Side-chain replacements in a nanobody against a bacterial thioesterase-like protein

The surface covered by this nanobody was a patch of loops and neighboring strands on a bacterial protein with a fluoroacetyl-CoA-specific thioesterase-like domain. All structures and effects on binding here were computed, and none was tested experimentally.

Target: MSTTNRIAPGLEGRLERVVDDRLITMHVGGRGVFATPAMIGLMEGASHKSVEDLLPEGHTTVGYEVHVRHLAPAAPGSTIVVTSRLTDVKGNKLYFDVACHQGELLLGSGTHKRAIVPADF

Starting nanobody: DVQLVESGGGLVQPGGSLRLSCAASGDLSIFNILGWYRQAPGKQRELVATIFDNGITFYADSVKGRFTISRDNAKNTVYLQMNSLRPEDTAVYYCNAINIQSRSPKDDYWGQGTLVTVSS

The predicted pose of the binder on its target:
Amino acid sequence: MSTTNRIAPGLEGRLERVVDDRLITMHVGGRGVFATPAMIGLMEGASHKSVEDLLPEGHTTVGYEVHVRHLAPAAPGSTIVVTSRLTDVKGNKLYFDVACHQGELLLGSGTHKRAIVPADF
Amino acid sequence: DVQLVESGGGLVQPGGSLRLSCAASGDLSIFNILGWYRQAPGKQRELVATIFDNGITFYADSVKGRFTISRDNAKNTVYLQMNSLRPEDTAVYYCNAINIQSRSPKDDYWGQGTLVTVSS
């Protein structure tokens, strides 16, 4: 089964970014590093984007849970890839595995939950 | 392949009630998301109410407290109970059913619509 055109387990999302000023934290001094909140935001973004065009008319998703560990740093200028994979659908709830890599290096991973809700709230 | 047929529309005075039905030609229980939409003349189609297979419902602000969506899988029917009707509720009402886990591309099932006219 190669199709992922419906909201079913196995549906994937992907975002690729270069770590720039918008994605770093300067808490550590120097030129900074890829920030945990930025990684989480991209994980949410990938998950949202993977389903948004497949939703019923007049609906969107909102995130309500993130369980993620940031396992390794990435320097400014690094290319990072965030992925999501839908693992379950229960009513209006969507469950994702999420990960972020720099090449083969795992930078972070975890789970994310979104709910299907009417748009214009 | 499933067909949806709405019924129960008609002319009603302000403050009246109508119950819309949407009968499915197949097993309604395979759909995760059922909804009622409406389109008034010259307006874009808008979502009125949604019911999910876990029983969670949502309503447009304009109909909250007045409209109730429900489903009866044994009868393969989804309903919209419309109370306290207002002239601005005048529209063609459509039911919609989706199995979001279906592998069939663009299989949004829509009925043909039923006209509701609320006239003073």

Numbering runs sequentially along each chain, without an antibody scheme. The binder's CDR3 lay near target Ile7, its CDR2 ran from target Gly91 across to Phe121, and its framework residues Tyr37 and Arg45 held target Glu57. Every replacement was made in the binder and compared with the reference, meaning the best design up to that point.

Trial 1 was Phe58Tyr + Ser104Asp. In CDR2, Phe58 rested against target Val117, Pro118 and Phe121, while Ser104 in CDR3 grazed target Arg6. With both replacements, the binder was predicted to bind far worse. It could not be placed reliably on the target. A hydroxyl may have suited that greasy patch poorly, though the aspartate could also have been responsible.

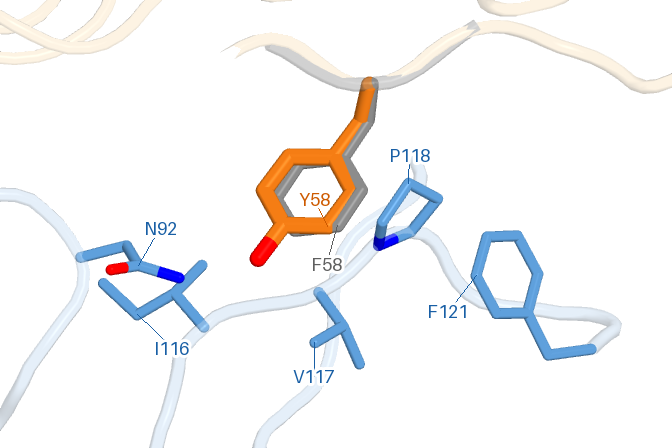
Phe58Tyr overlaid on the reference pose near target Val117, Pro118 and Phe121, with the old side chain gray, the new one orange and target residues blue. Throughout, dashed lines are the polar contacts of just the one model drawn; only those that persist from model to model count as bonds in the text.

Trial 2 was Ile100Trp, in CDR3. Ile100 formed a backbone-to-backbone hydrogen bond with target Ile7 and leaned on Ile7 and Val89. The replacement left the modeled hold much looser. No dependable binding position emerged, probably because the rigid indole was too bulky to fit while the backbones stayed paired.

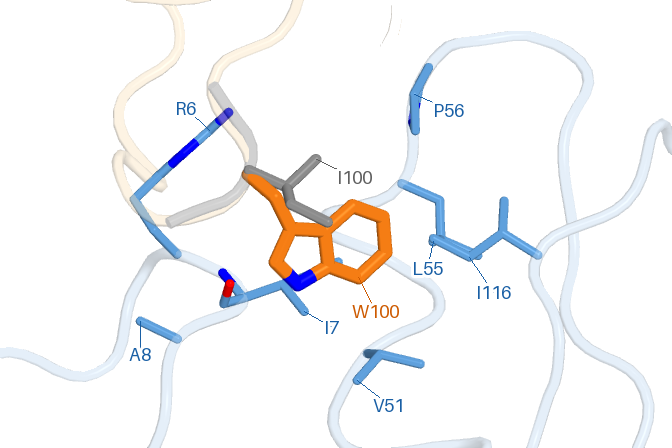
Ile100Trp overlaid on the reference pose near target Ile7 and Pro56.

Trial 3, Phe58Glu, changed only the ring lying on target Val117, Pro118 and Phe121. I'd call it a heavy loser for predicted binding. The complex became uncertain, plausibly because a carboxylate gave up nonpolar contact and was costly to strip of water.

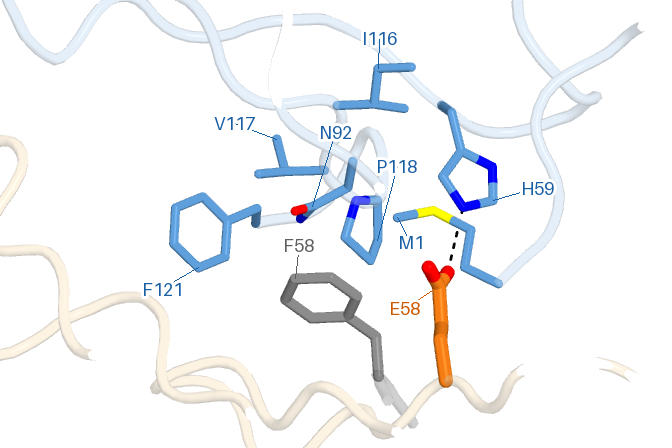
Phe58Glu with target Val117, Pro118 and Phe121.

Trial 4 combined Ile100Met + Pro105Asp. Ile100 sat against target Ile7 and Val89, and Pro105 in CDR3 had no lasting contact. Computed affinity was neither appreciably raised nor lowered, so the reference stayed. Met100 kept the backbone bond and contact with Ile7 but traded Val89 for target Ile116, and Asp105 brushed target Thr3. Flexible, nonpolar methionine could presumably adapt where tryptophan could not.

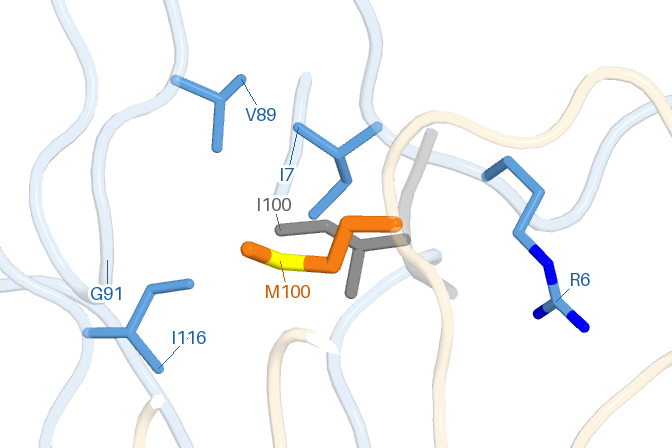
Ile100Met with target Ile7, Val89 and Ile116.

Trial 5 was Asp53Tyr + Phe58Tyr. Asp53 in CDR2 hydrogen-bonded to the backbone of target Gly91, and Phe58 covered the patch around target Pro118. The model said this pair would bind far worse. It offered no trustworthy arrangement. Tyr58 was again a suspect, but so was the loss of the aspartate's hydrogen bond.

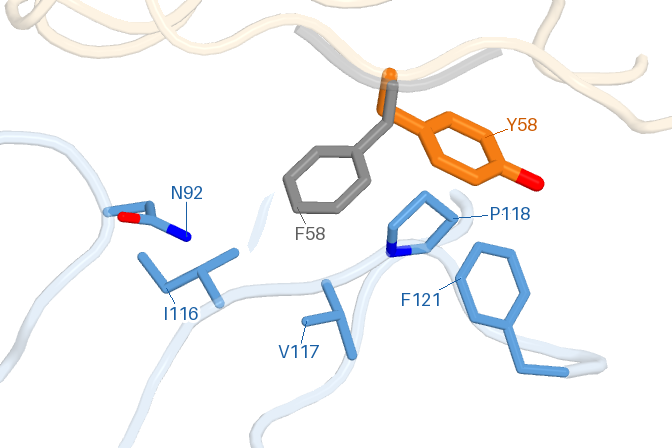
Phe58Tyr overlaid on the reference pose near target Val117, Pro118 and Phe121.

Trial 6 was Thr50Asn + Ile98Trp. Thr50 in CDR2 touched and hydrogen-bonded to target His59, while Ile98 in CDR3 lay against target Pro56. Together the replacements greatly loosened the predicted grip. The binder's position was unresolved. Asparagine may have had the wrong geometry for the histidine, or tryptophan may have crowded the proline.

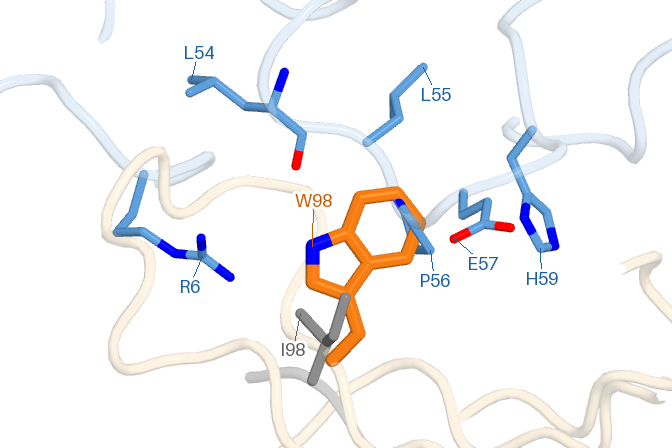
Ile98Trp overlaid on the reference pose near target Pro56 and His59.

Trial 7, Ile100Glu + Pro105Ala, changed the isoleucine beside target Ile7 and Val89 and a proline without steady contacts. I'd rate it a big loser for expected binding. No convincing complex formed. A charge among nonpolar neighbors seemed the likelier cause, although the alanine was not tested separately.

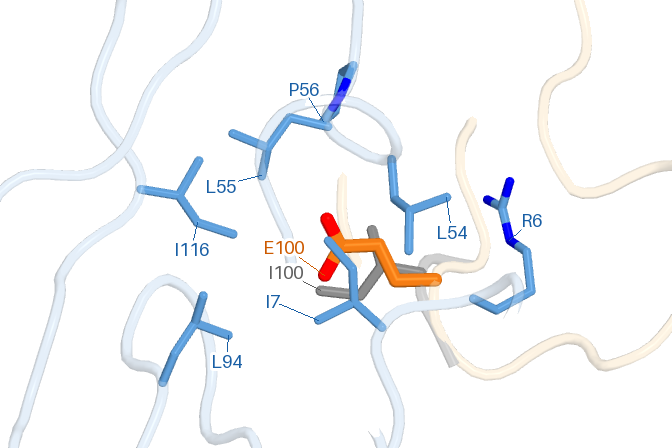
Ile100Glu overlaid on the reference pose near target Arg6, Ile7 and Ile116.

Trial 8 was Ile33Gln + Ile98Phe. Both isoleucines, one in CDR1 and one in CDR3, pressed against target Pro56. Relative to the reference, predicted affinity fell steeply. The model settled on no placement. A polar amide and a larger ring could each have spoiled the snug nonpolar fit around the proline.

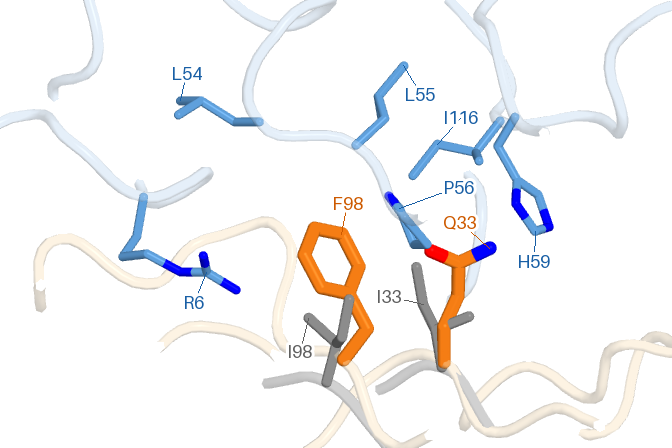
Ile33Gln + Ile98Phe overlaid on the reference pose near target Pro56.

Trial 9 was Phe52Ser + Asp108Asn. Phe52 in CDR2 spanned target Gly91, Asn92 and Ile116, whereas Asp108 in CDR3 only skimmed target Arg6. With these made, the binder was expected to bind much worse. Its docking was unreliable. I suspected the lost ring most, since serine could cover little of that surface.

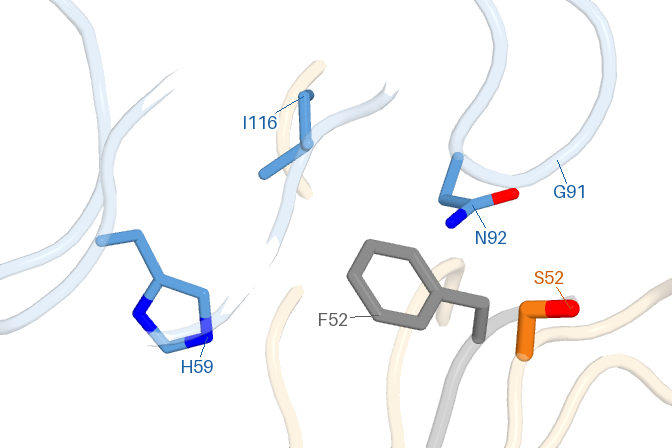
Phe52Ser with target Gly91, Asn92 and Ile116.

Trial 10 was Ile56Val + Ile100Leu. Ile56 in CDR2 lightly touched target Asn92 and Lys93, and Ile100 adjoined target Ile7 and Val89. The pair left the computed hold far weaker. With no credible complex to inspect, the cause was unclear, though even leucine's shifted branch can matter in a close fit.

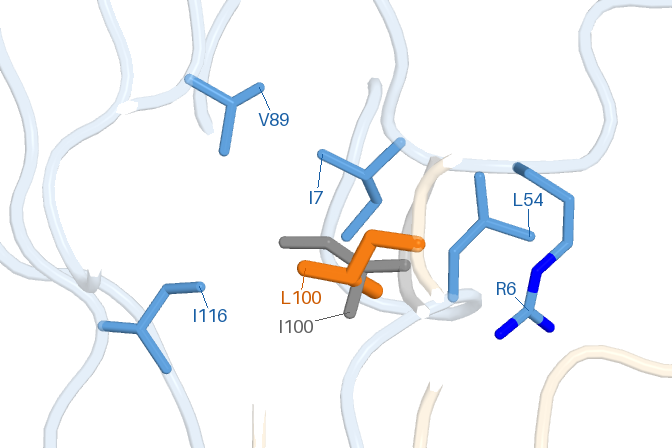
Ile100Leu overlaid on the reference pose near target Ile7, Val89 and Ile116.

Trial 11, Phe58Trp + Pro105Lys, altered the ring on target Val117, Pro118 and Phe121 and the proline that made no steady contact. I'd call this a loser for predicted binding, though a milder one. The binding position was again in doubt. The patch may have favored phenylalanine's exact shape, but the lysine could have contributed.

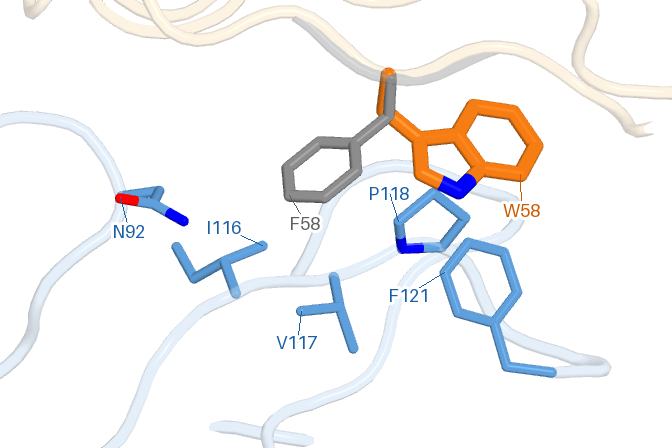
Phe58Trp overlaid on the reference pose near target Val117, Pro118 and Phe121.

Trial 12 was Asn54Thr + Asn99Glu. Asn54 in CDR2 lay on target Gly91, and Asn99 in CDR3 had no regular partner. Modeled affinity was sharply lowered. No firm placement resulted, and the old contacts explained little. Either replacement might have disturbed the shape of its loop.

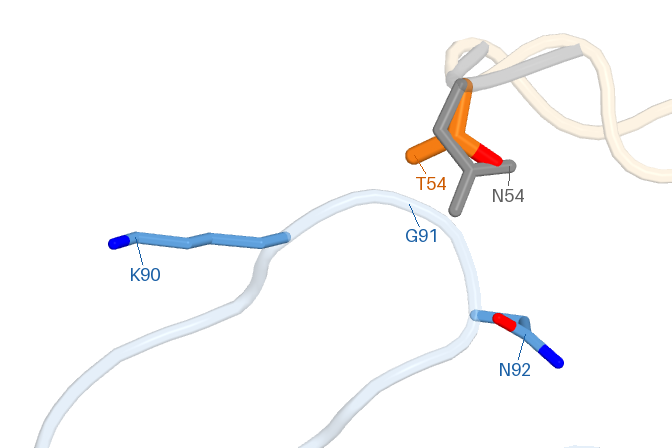
Asn54Thr overlaid on the reference pose near target Lys90, Gly91 and Asn92.

Trial 13 was Asp108Tyr, at a residue just within reach of target Arg6. The binder was predicted to bind about equally well with it, and the reference was unchanged. Tyr108 met target Pro56 and hydrogen-bonded to the backbone of Glu57, which binder Trp110 now touched too. These peripheral contacts apparently added little net benefit.

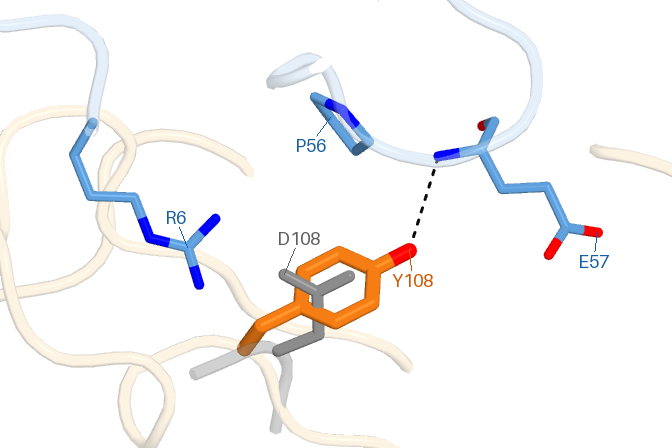
Asp108Tyr with target Arg6, Pro56 and Glu57.

Trial 14 was Ile56Val alone, at the marginal contact with target Asn92 and Lys93. It left the predicted hold tighter and became the new reference. Val56 settled against Asn92, perhaps because the shorter side chain allowed a closer approach. In hindsight, this pointed to Ile100Leu as the trouble in trial 10.

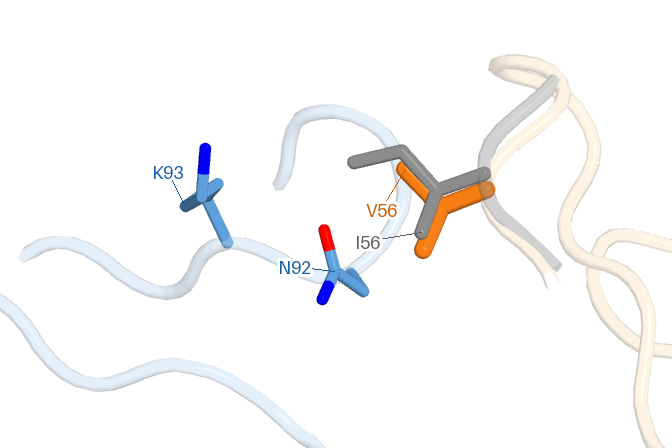
Ile56Val with target Asn92 and Lys93.

Trial 15 was Ile33Ser + Arg103Met. Ile33 rested on target Pro56, and Arg103 in CDR3 lay along target Arg6. I'd count it a loser for modeled binding. Ser33 hardly reached Pro56, Met103 found no steady partner, and the binder shifted, with its Gln101 losing target Ala8. Either lost support could have caused the slip.

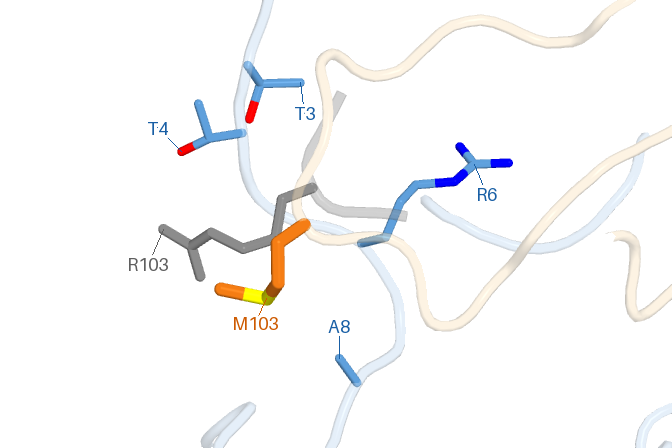
Arg103Met with target Arg6 and Ala8.

Trial 16 was Arg103Ser + Pro105Asp. Arg103 lay against target Arg6, which Pro105 now grazed. Expected affinity dropped a long way. The complex was no longer well defined. Asp105 had been tolerated in trial 4, in another background, so losing the arginine seemed more suspect, despite its like-charged neighbor.

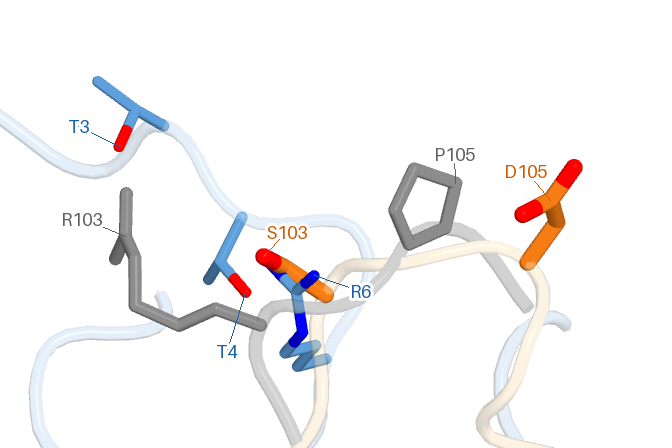
Arg103Ser + Pro105Asp overlaid on the reference pose near target Thr3, Thr4 and Arg6.

Trial 17 was Ile98Val + Asp107Asn. Ile98 contacted target Pro56, while Asp107 in CDR3 had no persistent contact. With both, the binder was predicted to bind better, and it became the reference. Val98 still met Pro56, and Asn107 remained free. A smaller side chain may have fitted more easily, consistent with the losses involving aromatics there, but removing a charge could also have helped.

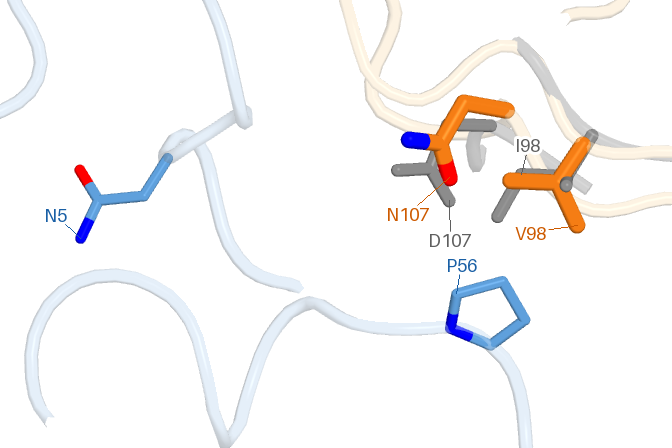
Ile98Val + Asp107Asn with target Asn5 and Pro56.

Trial 18 was Thr57Ile + Asp108Ser, in CDR2 and CDR3. Neither old residue touched the target consistently in this reference. The pair tightened the computed hold and was kept. Neither new residue made steady contact either, so contacts did not explain the gain.

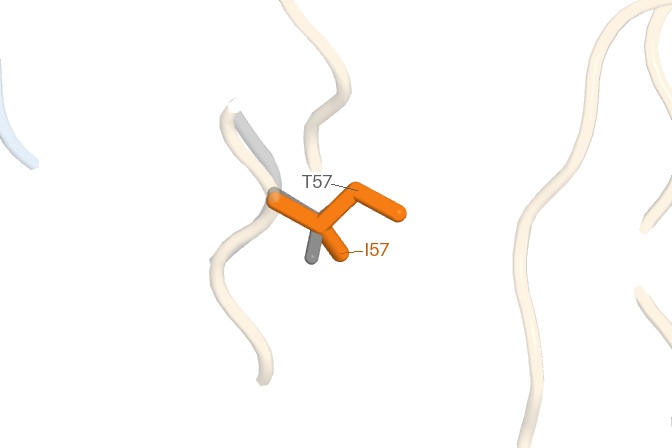
Thr57Ile, with no target residue close enough to be drawn.

The best design overall carried Ile56Val + Thr57Ile + Ile98Val + Asp107Asn + Asp108Ser. It was predicted to bind far better than the start, with moderate confidence in the modeled interface.

Final nanobody: DVQLVESGGGLVQPGGSLRLSCAASGDLSIFNILGWYRQAPGKQRELVATIFDNGVIFYADSVKGRFTISRDNAKNTVYLQMNSLRPEDTAVYYCNAVNIQSRSPKNSYWGQGTLVTVSS

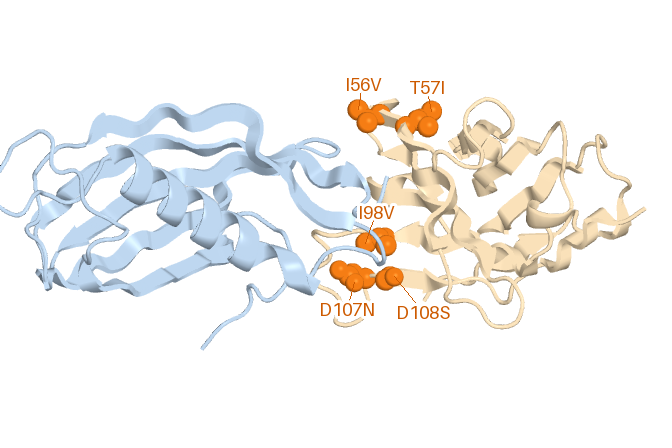
The whole final complex, with the target pale blue, the binder pale orange and side chains differing from the start as orange spheres.

For this target, the predictions favored keeping the main nonpolar contacts and trimming gently nearby. They favored binder Phe58 on target Val117, Pro118 and Phe121, binder Phe52 on target Asn92 and Ile116, and compact Ile33 and Val98 around target Pro56. Binder position 100, paired by its backbone with target Ile7, suited isoleucine and apparently tolerated methionine. Valine was preferred at binder position 56, beside target Asn92. The polar anchors that remained were binder Thr50 on target His59, and binder Tyr37 and Arg45 on target Glu57, although that framework pair was never varied.

The clearest things to avoid were glutamate at binder position 58 and tryptophan at 100. Paired replacements also argued, less firmly, against other aromatics at 58, leucine or glutamate at 100, large rings at 98, polar residues at 33, serine at 52 and removing Arg103.